The target is 5-formyltetrahydrofolate cyclo-ligase from Streptococcus.

Target sequence: MNLFLALCYDRGMMKKEIRQEVLNALRTMAPELKRQKDKALLADVVNSPTYQEAQVIATYLSLPTEYQTDDFIQRALSDGKIVVVPKVLAKGNMIFVAYQADNLAVSSFGILEPQSQEEIPKYAIDCLHVPGVAFNEQGFRIGYGGGYYDCYLQDYDGPTFSTIYDCQMKAFVPESHDIAVQEVYRR

Starting binder sequence: MISKKEAVEIFLRQVSELVKKYGNKIESSTARKIAKAGPKIIGFDDDEYYWLKRMIMVLGLDVDDEDDE

Backbone model:
């Protein structure tokens, strides 16, 4: 057994510990600091060639601890972009549907939920904004489980990017089928 | 009669209290049973369940199905 492979295997089995550590750090981040980081990350993305050249942009409806995509979506719409967001159809099956405020249900606890809508095909998405819990220096991710984005990205040929906080950077070895994001903006 | 919102808020508060009380001592199989019980009570579809699963993890209860032995 190669020692390097043994160490990588051990780190892979500690995925839950990394996830817990990062999620704890995210929960305790001061709200004003988070707002400052979110503003800076928005500027980083909108000034990028990837964003400026894209017409159809895939993003996500963020959880409270994540980079707040609300402002990103509003900025993209005001810039004339078409925004698409994920919808889970079944376990392991994720598609993207058009974001339209009048087609989303906003639950009274603040969840934006896409309604039944037609899938936007993968080849029509000009760039993909990818969430995650932890990221390494190579752009690989530890997500919430289920491998939804790694599966989706297997045959996605467009640019990928993420917006993360410094506390989300961790050392780990990815699994063999994982897909790294191409650009990681970090604050 | 409580609303879906109220049921979700109560459920997430109970998860938060459970995590504070027991921390990492909760087995993954038990965590998954807790996570699955919530959506059945509330009537979540697959997209709503995916959101709830992630929120439960944000609160500190790891319910990743891929870690089930």
């Amino acid at each position: 057994m190669n020692l390097f492979l043994a160490l990588c295997y051990d780190r892979g089995m500690m995925k839950k510990e990394i996830r817990q550590e990062v999620l704890n750090a995210l929960r305790t981040m001061a709200p004003e600091l988070k707002r400052q980081k979110d503003k800076a990350l928005l500027a980083d993305v909108v000034n990028s060639p990837t964003y400026q050249e894209a017409q159809v942009i895939a993003t996500y409806l963020s959880l409270p601890t994540e980079y707040q995509t609300d402002d990103f979506i509003q900025r993209a719409l005001s810039d004339g972009k078409i925004v698409v967001v994920p919808k889970v159809l079944a376990k392991g099956n994720m598609i993207f549907v058009a974001y339209q405020a009048d087609n989303l249900a906003v639950s009274s606890f603040g969840i934006l939920e896409p309604q039944s809508q037609e899938e936007i095909p993968k080849y029509a998405i000009d760039c993909l904004h990818v969430p995650g819990v932890a990221f390494n220096e190579q752009g690989f991710r530890i997500g919430y489980g289920g491998g939804y984005y790694d599966c989706y990205l297997q045959d996605y040929d467009g640019p990928t990017f993420s917006t993360i906080y410094d506390c989300q950077m961790k050392a780990f070895v990815p699994e063999s089928h994982d897909i790294a994001v191409q650009e990681v903006y970090r604050r | 009669m409580i609303s879906k919102k109220e049921a979700v808020e109560i459920f997430l508060r109970q998860v938060s209290e459970l995590v504070k009380k027991y921390g990492n001592k909760i087995e993954s199989s038990t965590a998954r049973k807790i996570a699955k019980a919530g959506p059945k009570i509330i009537g979540f579809d697959d997209d709503e369940y995916y959101w709830l699963k992630r929120m439960i993890m944000v609160l500190g209860l790891d319910v990743d199905d891929e870690d089930d032995e």

Every structure here is predicted, and each verdict on binding is computed from those models rather than measured.

What does D47N do to the starting binder, our first reference? D47, in helix 3, lies against target K87 and V88 and hydrogen-bonds to the V88 backbone. Predicted binding is about the same, so the reference stays. N47 keeps the hydrogen bond but loses the packing, while a shifted pose brings binder K4 and E48 to target S108, and binder K5 to target G110. These gains and losses may cancel.

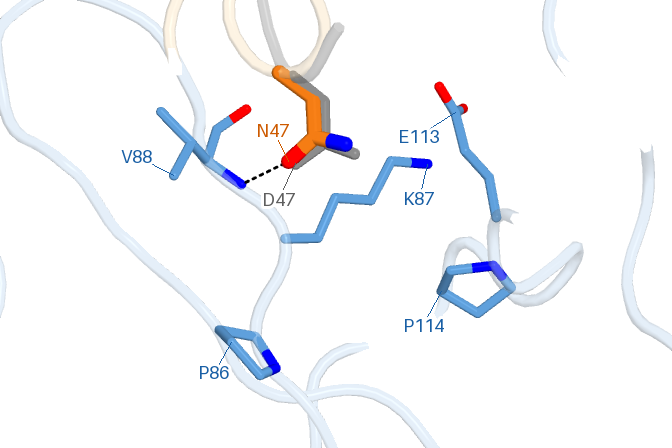
D47N beside target K87, V88 and E113, with the old side chain gray, the new one orange and target residues blue. Throughout, dashed lines are the polar contacts of just the one model drawn; the text follows the consensus of the predictions, so the two can differ.

How does S28V+D47W+D65W fare? Binder S28, in helix 2, hydrogen-bonds to target K16, binder D47 meets the target strand at V88, and the binder's loop residue D65 has no steady partner. This design is expected to be a much weaker binder, and it cannot be placed reliably on the target. Valine lacks serine's hydroxyl and tryptophan may crowd the strand, but neither effect is isolated.

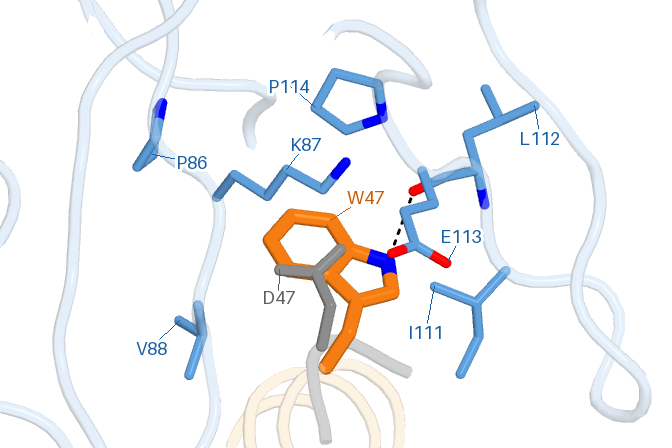
D47W with target K87, V88, I111 and E113.

What about N24H+D46Y+D65P? In the binder's loops, N24 hydrogen-bonds to target Q20 and D65 makes no lasting contact, while D46 in helix 3 rests against target L89 and A90. A far weaker binder than the reference is expected, with no dependable binding mode. A disturbed hydrogen bond, a bulky ring or a loop stiffened by proline could each contribute.

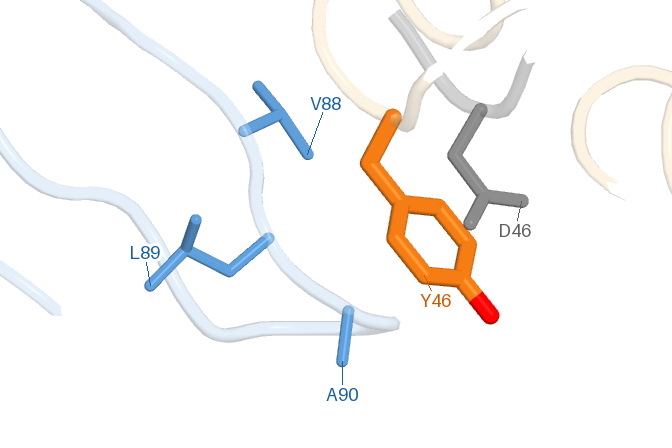
D46Y next to target V88, L89 and A90.

What follows from L59E, at a helix 3 leucine that only grazes target R27? The design is expected to be a weaker binder. Glutamate could in principle pair with arginine, but no trustworthy pose emerges to show it. So faint an original contact explains little; perhaps the leucine supports the binder's own fold.

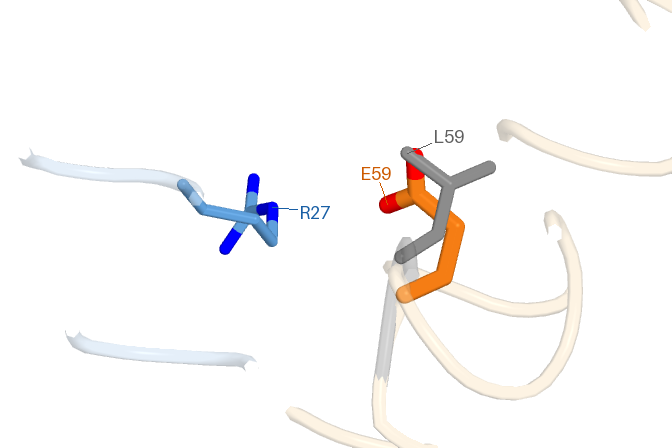
L59E near target R27.

How does V8A+D62N+E66N compare? Binder V8, in helix 1, touches target F109. Of the binder's two loop residues, D62 forms a salt bridge with target R19 and E66 has no regular partner. The prediction is a much weaker binder whose placement is uncertain. Less hydrophobic surface against F109 and less negative charge near R19 are both plausible causes.

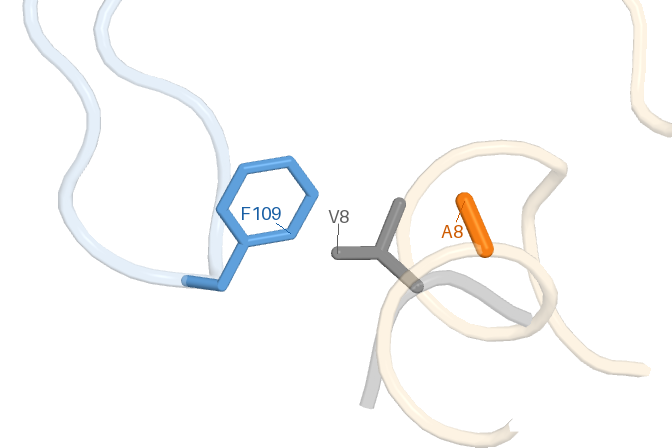
V8A beside target F109, with the variant laid onto the reference pose.

What happens with R54Y, where the helix 3 arginine lies against target L63 and Y144? This mutation alone is expected to make a much weaker binder, and the model finds no convincing arrangement of the complex. Arginine's long, flexible chain may fit along these two loop residues in a way that a rigid ring cannot.

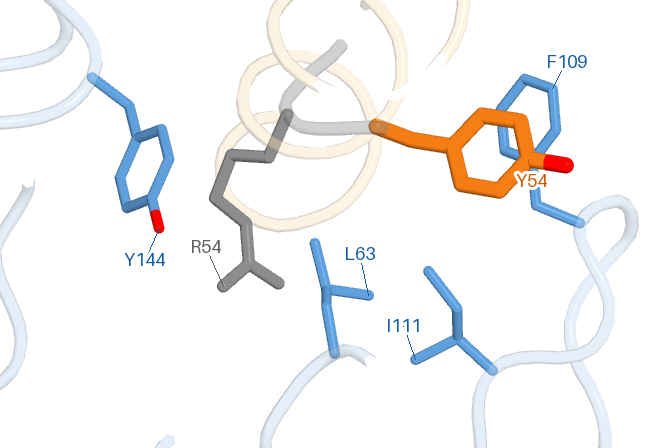
R54Y among target L63, F109, I111 and Y144.

And N24H on its own, at the binder loop position that hydrogen-bonds to target Q20? We can expect a weaker binder than the reference, again without a reliable pose. Histidine can form hydrogen bonds, but its ring probably does not reproduce the geometry of asparagine's amide. The loss is smaller than with N24H+D46Y+D65P, suggesting that at least one of those other mutations adds harm.

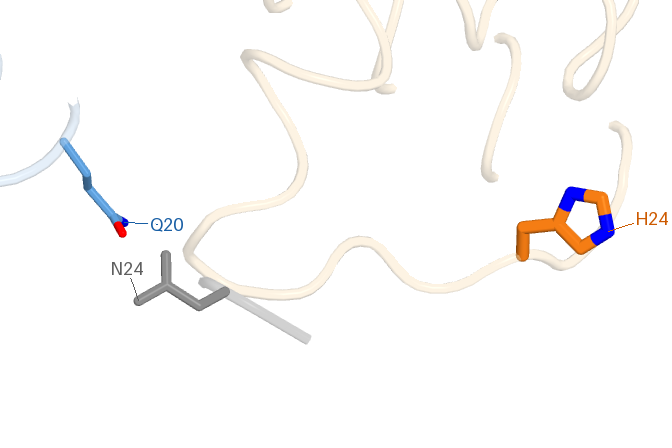
N24H beside target Q20, with the variant overlaid on the reference pose.

What comes of R13K+P39K+F44L? These binder residues sit in helix 1, helix 2 and a loop, respectively, and none touches the target consistently. The design is expected to be a stronger binder and becomes the reference. The new side chains also lack steady contacts, but the pose shifts: binder D64 gains packing against target R19, while binder D46 and V58 lose target A90 and T65, respectively. The contacts do not explain the gain, which may come from how the binder's helices settle together.

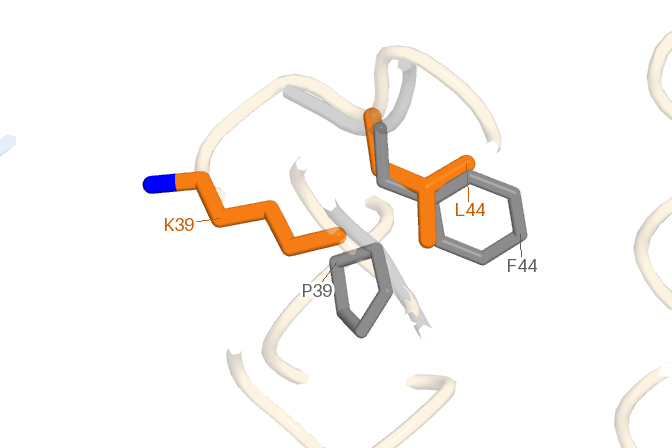
F44L and P39K on the binder, with no target residue close enough to draw.

What does D47N do in this background, where binder D47 touches target K87 and hydrogen-bonds to the backbone of target V88? This time a stronger binder is expected, and the mutation joins the previous three in the reference. N47 keeps both contacts, adds a backbone-to-backbone hydrogen bond with V88, and hydrogen-bonds to target E113. As the pose moves, binder K4 and E48 reach target S108 and binder D46 regains target A90, though binder E9 and M55 leave target F109 and P64.

Asparagine can donate a hydrogen bond to a glutamate that aspartate would repel. Since the same mutation makes no appreciable difference in the starting binder, its benefit seems to depend on the surrounding pose.

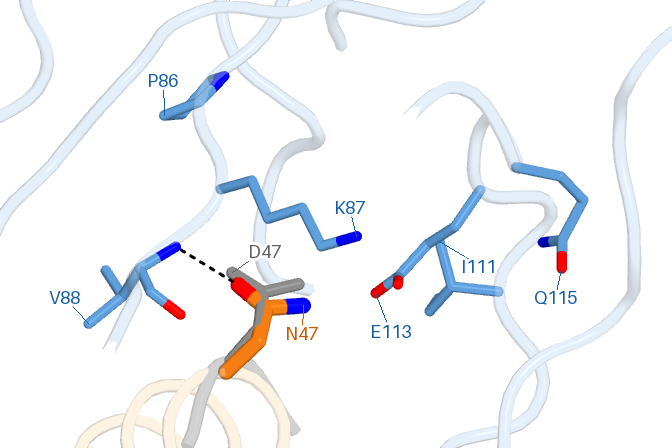
D47N with target K87, V88, I111 and E113.

Where does Y50W+R54V+D64Q lead? In helix 3, Y50 contacts target V88 and Y148, and R54 contacts target L63 and Y144. The binder's loop residue D64 forms a salt bridge with target R19 and touches target G145. The result is expected to be a much weaker binder. W50 retains only Y148 and V54 only Y144, while Q64 stays by G145 but trades R19 for a hydrogen bond to the Y144 backbone. Binder D46 and N47 also lose packing along the target strand, so helix 3 appears less well seated.

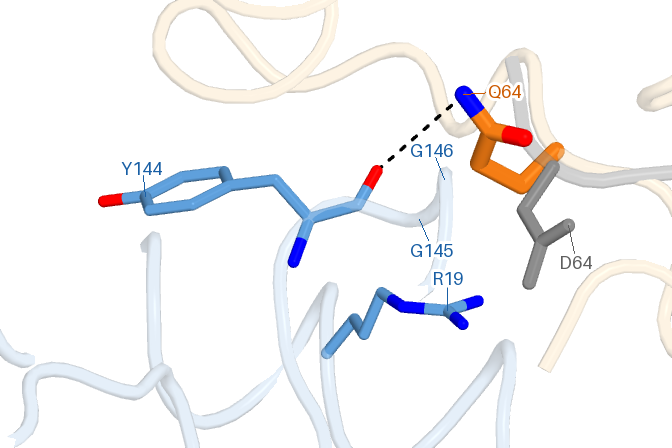
D64Q near target R19, Y144, G145 and G146.

What is the effect of D46M+E48S+Y50H, all in helix 3? D46 meets target L89 and A90, E48 hydrogen-bonds to target S108 and leans on target F109, and Y50 spans target V88 and Y148. Predicted binding is far weaker, and no clear pose remains. The shorter serine and histidine may fall short of their partners, although methionine could share the blame.

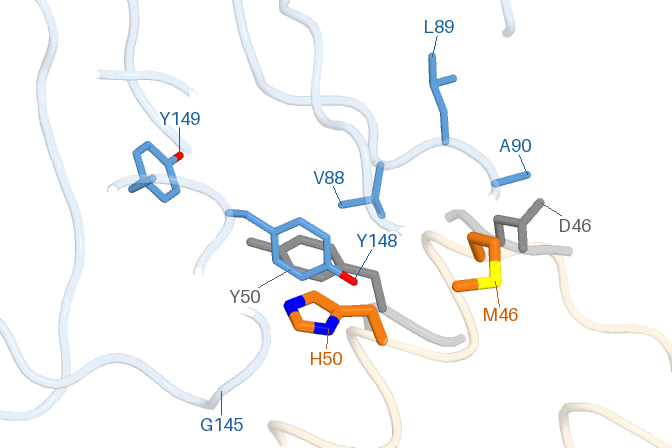
D46M and Y50H with target V88, L89, A90 and Y148.

How does the binder respond to V8I, at its helix 1 contact with target F109? It is expected to be neither stronger nor weaker, and the reference keeps valine. I8 touches both target S108 and F109, and binder V58 gains packing against target R27, but binder E48 loses its hydrogen bond to S108. The extra carbon seems to be accommodated without net benefit.

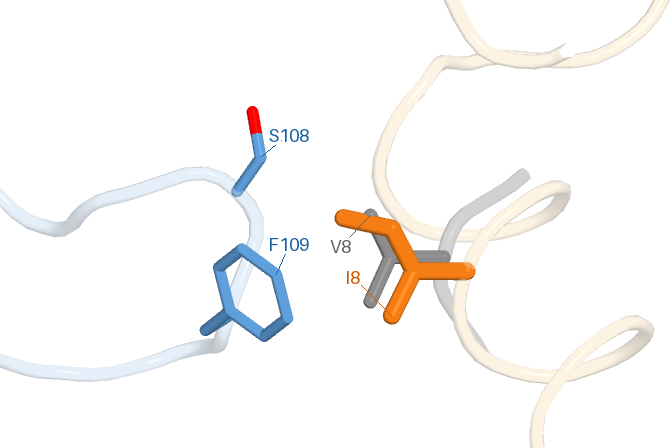
V8I beside target S108 and F109.

What if R54I replaces the binder arginine that contacts target L63 and Y144? A much weaker binder is expected. I54 holds Y144 but loses L63, as valine does. Binder S28 also loses its hydrogen bond to target K16, and binder D46 and N47 their packing against target L89 and K87. Taken with tyrosine and valine, this suggests that hydrophobic bulk cannot replace arginine's reach, flexibility or charge.

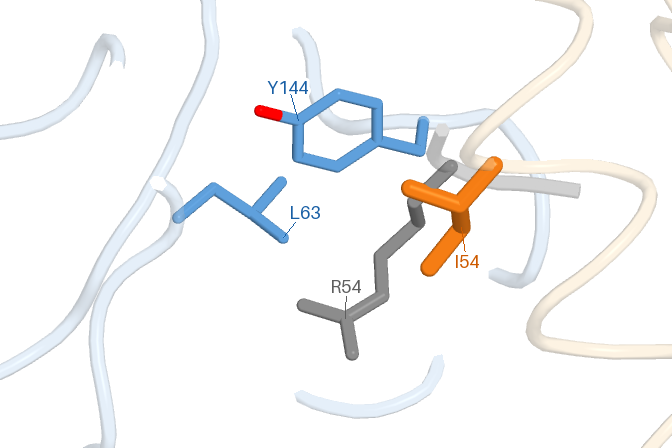
R54I with target L63 and Y144.

How does E48F turn out, given that this helix 3 glutamate hydrogen-bonds to target S108 and lies against target F109? The design is expected to be a far weaker binder, with no well-defined position on the target. Pairing two aromatic rings can be favorable, but phenylalanine cannot make the hydrogen bond and may be too bulky beside this loop.

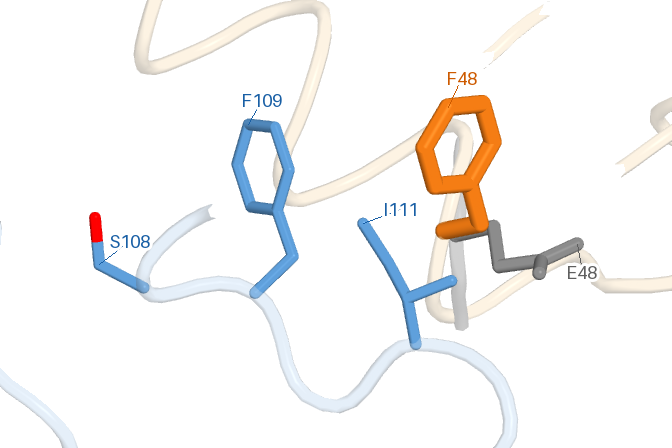
E48F near target S108, F109 and I111.

What should we make of Y50I+G60W+E69L? Binder Y50 sits against target V88 and Y148; in the loop after helix 3, G60 just brushes target R27 and E69 has no stable contact. Here the expectation is a much weaker binder, and its docking is unresolved. Removing the tyrosine ring or restricting a flexible glycine could be responsible, but the combination hides their separate effects.

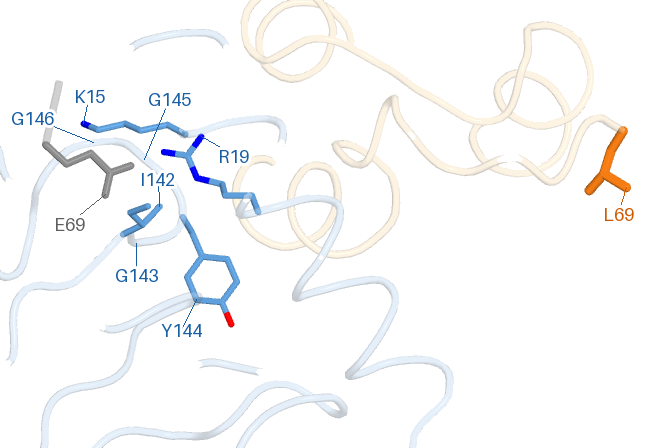
E69L with target K15, R19 and Y144, the variant laid onto the reference pose.

The best design overall carries R13K+P39K+F44L+D47N. It is expected to be a much stronger binder than the start, and its interface is predicted with confidence.

Final binder sequence: MISKKEAVEIFLKQVSELVKKYGNKIESSTARKIAKAGKKIIGLDDNEYYWLKRMIMVLGLDVDDEDDE

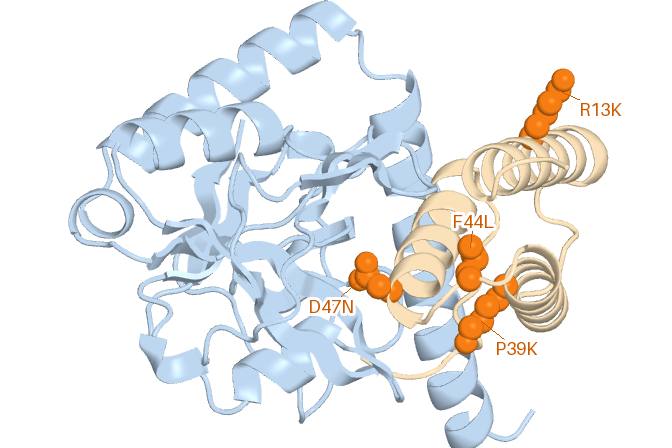
The final complex, with the target pale blue, the binder pale orange and side chains that differ from the start as orange spheres.

The predictions favor a binder whose helix 3 carries most of the interface. Single mutations support asparagine at 47, hydrogen-bonding to target V88 and E113 when binder K13, K39 and L44 are present; glutamate rather than phenylalanine at 48, beside target S108; and arginine at 54, reaching target L63 and Y144. Binder W51, L52 and M55, though never varied, cover a hydrophobic patch formed by target L61, L63, F109 and I111, and either valine or isoleucine at binder position 8 suits F109.

With less certainty, because they change only in combinations, the models favor keeping binder D46 and Y50 along the target strand, binder S28 at target K16, and the binder's acidic D62 and D64 at target R19. Binder N24 and L59 are also worth retaining, although neither has a steady contact in the final model. The changes to avoid, on these predictions, are a ring or a short branched side chain at 54, and combinations that strip away the polar partners around the hydrophobic patch.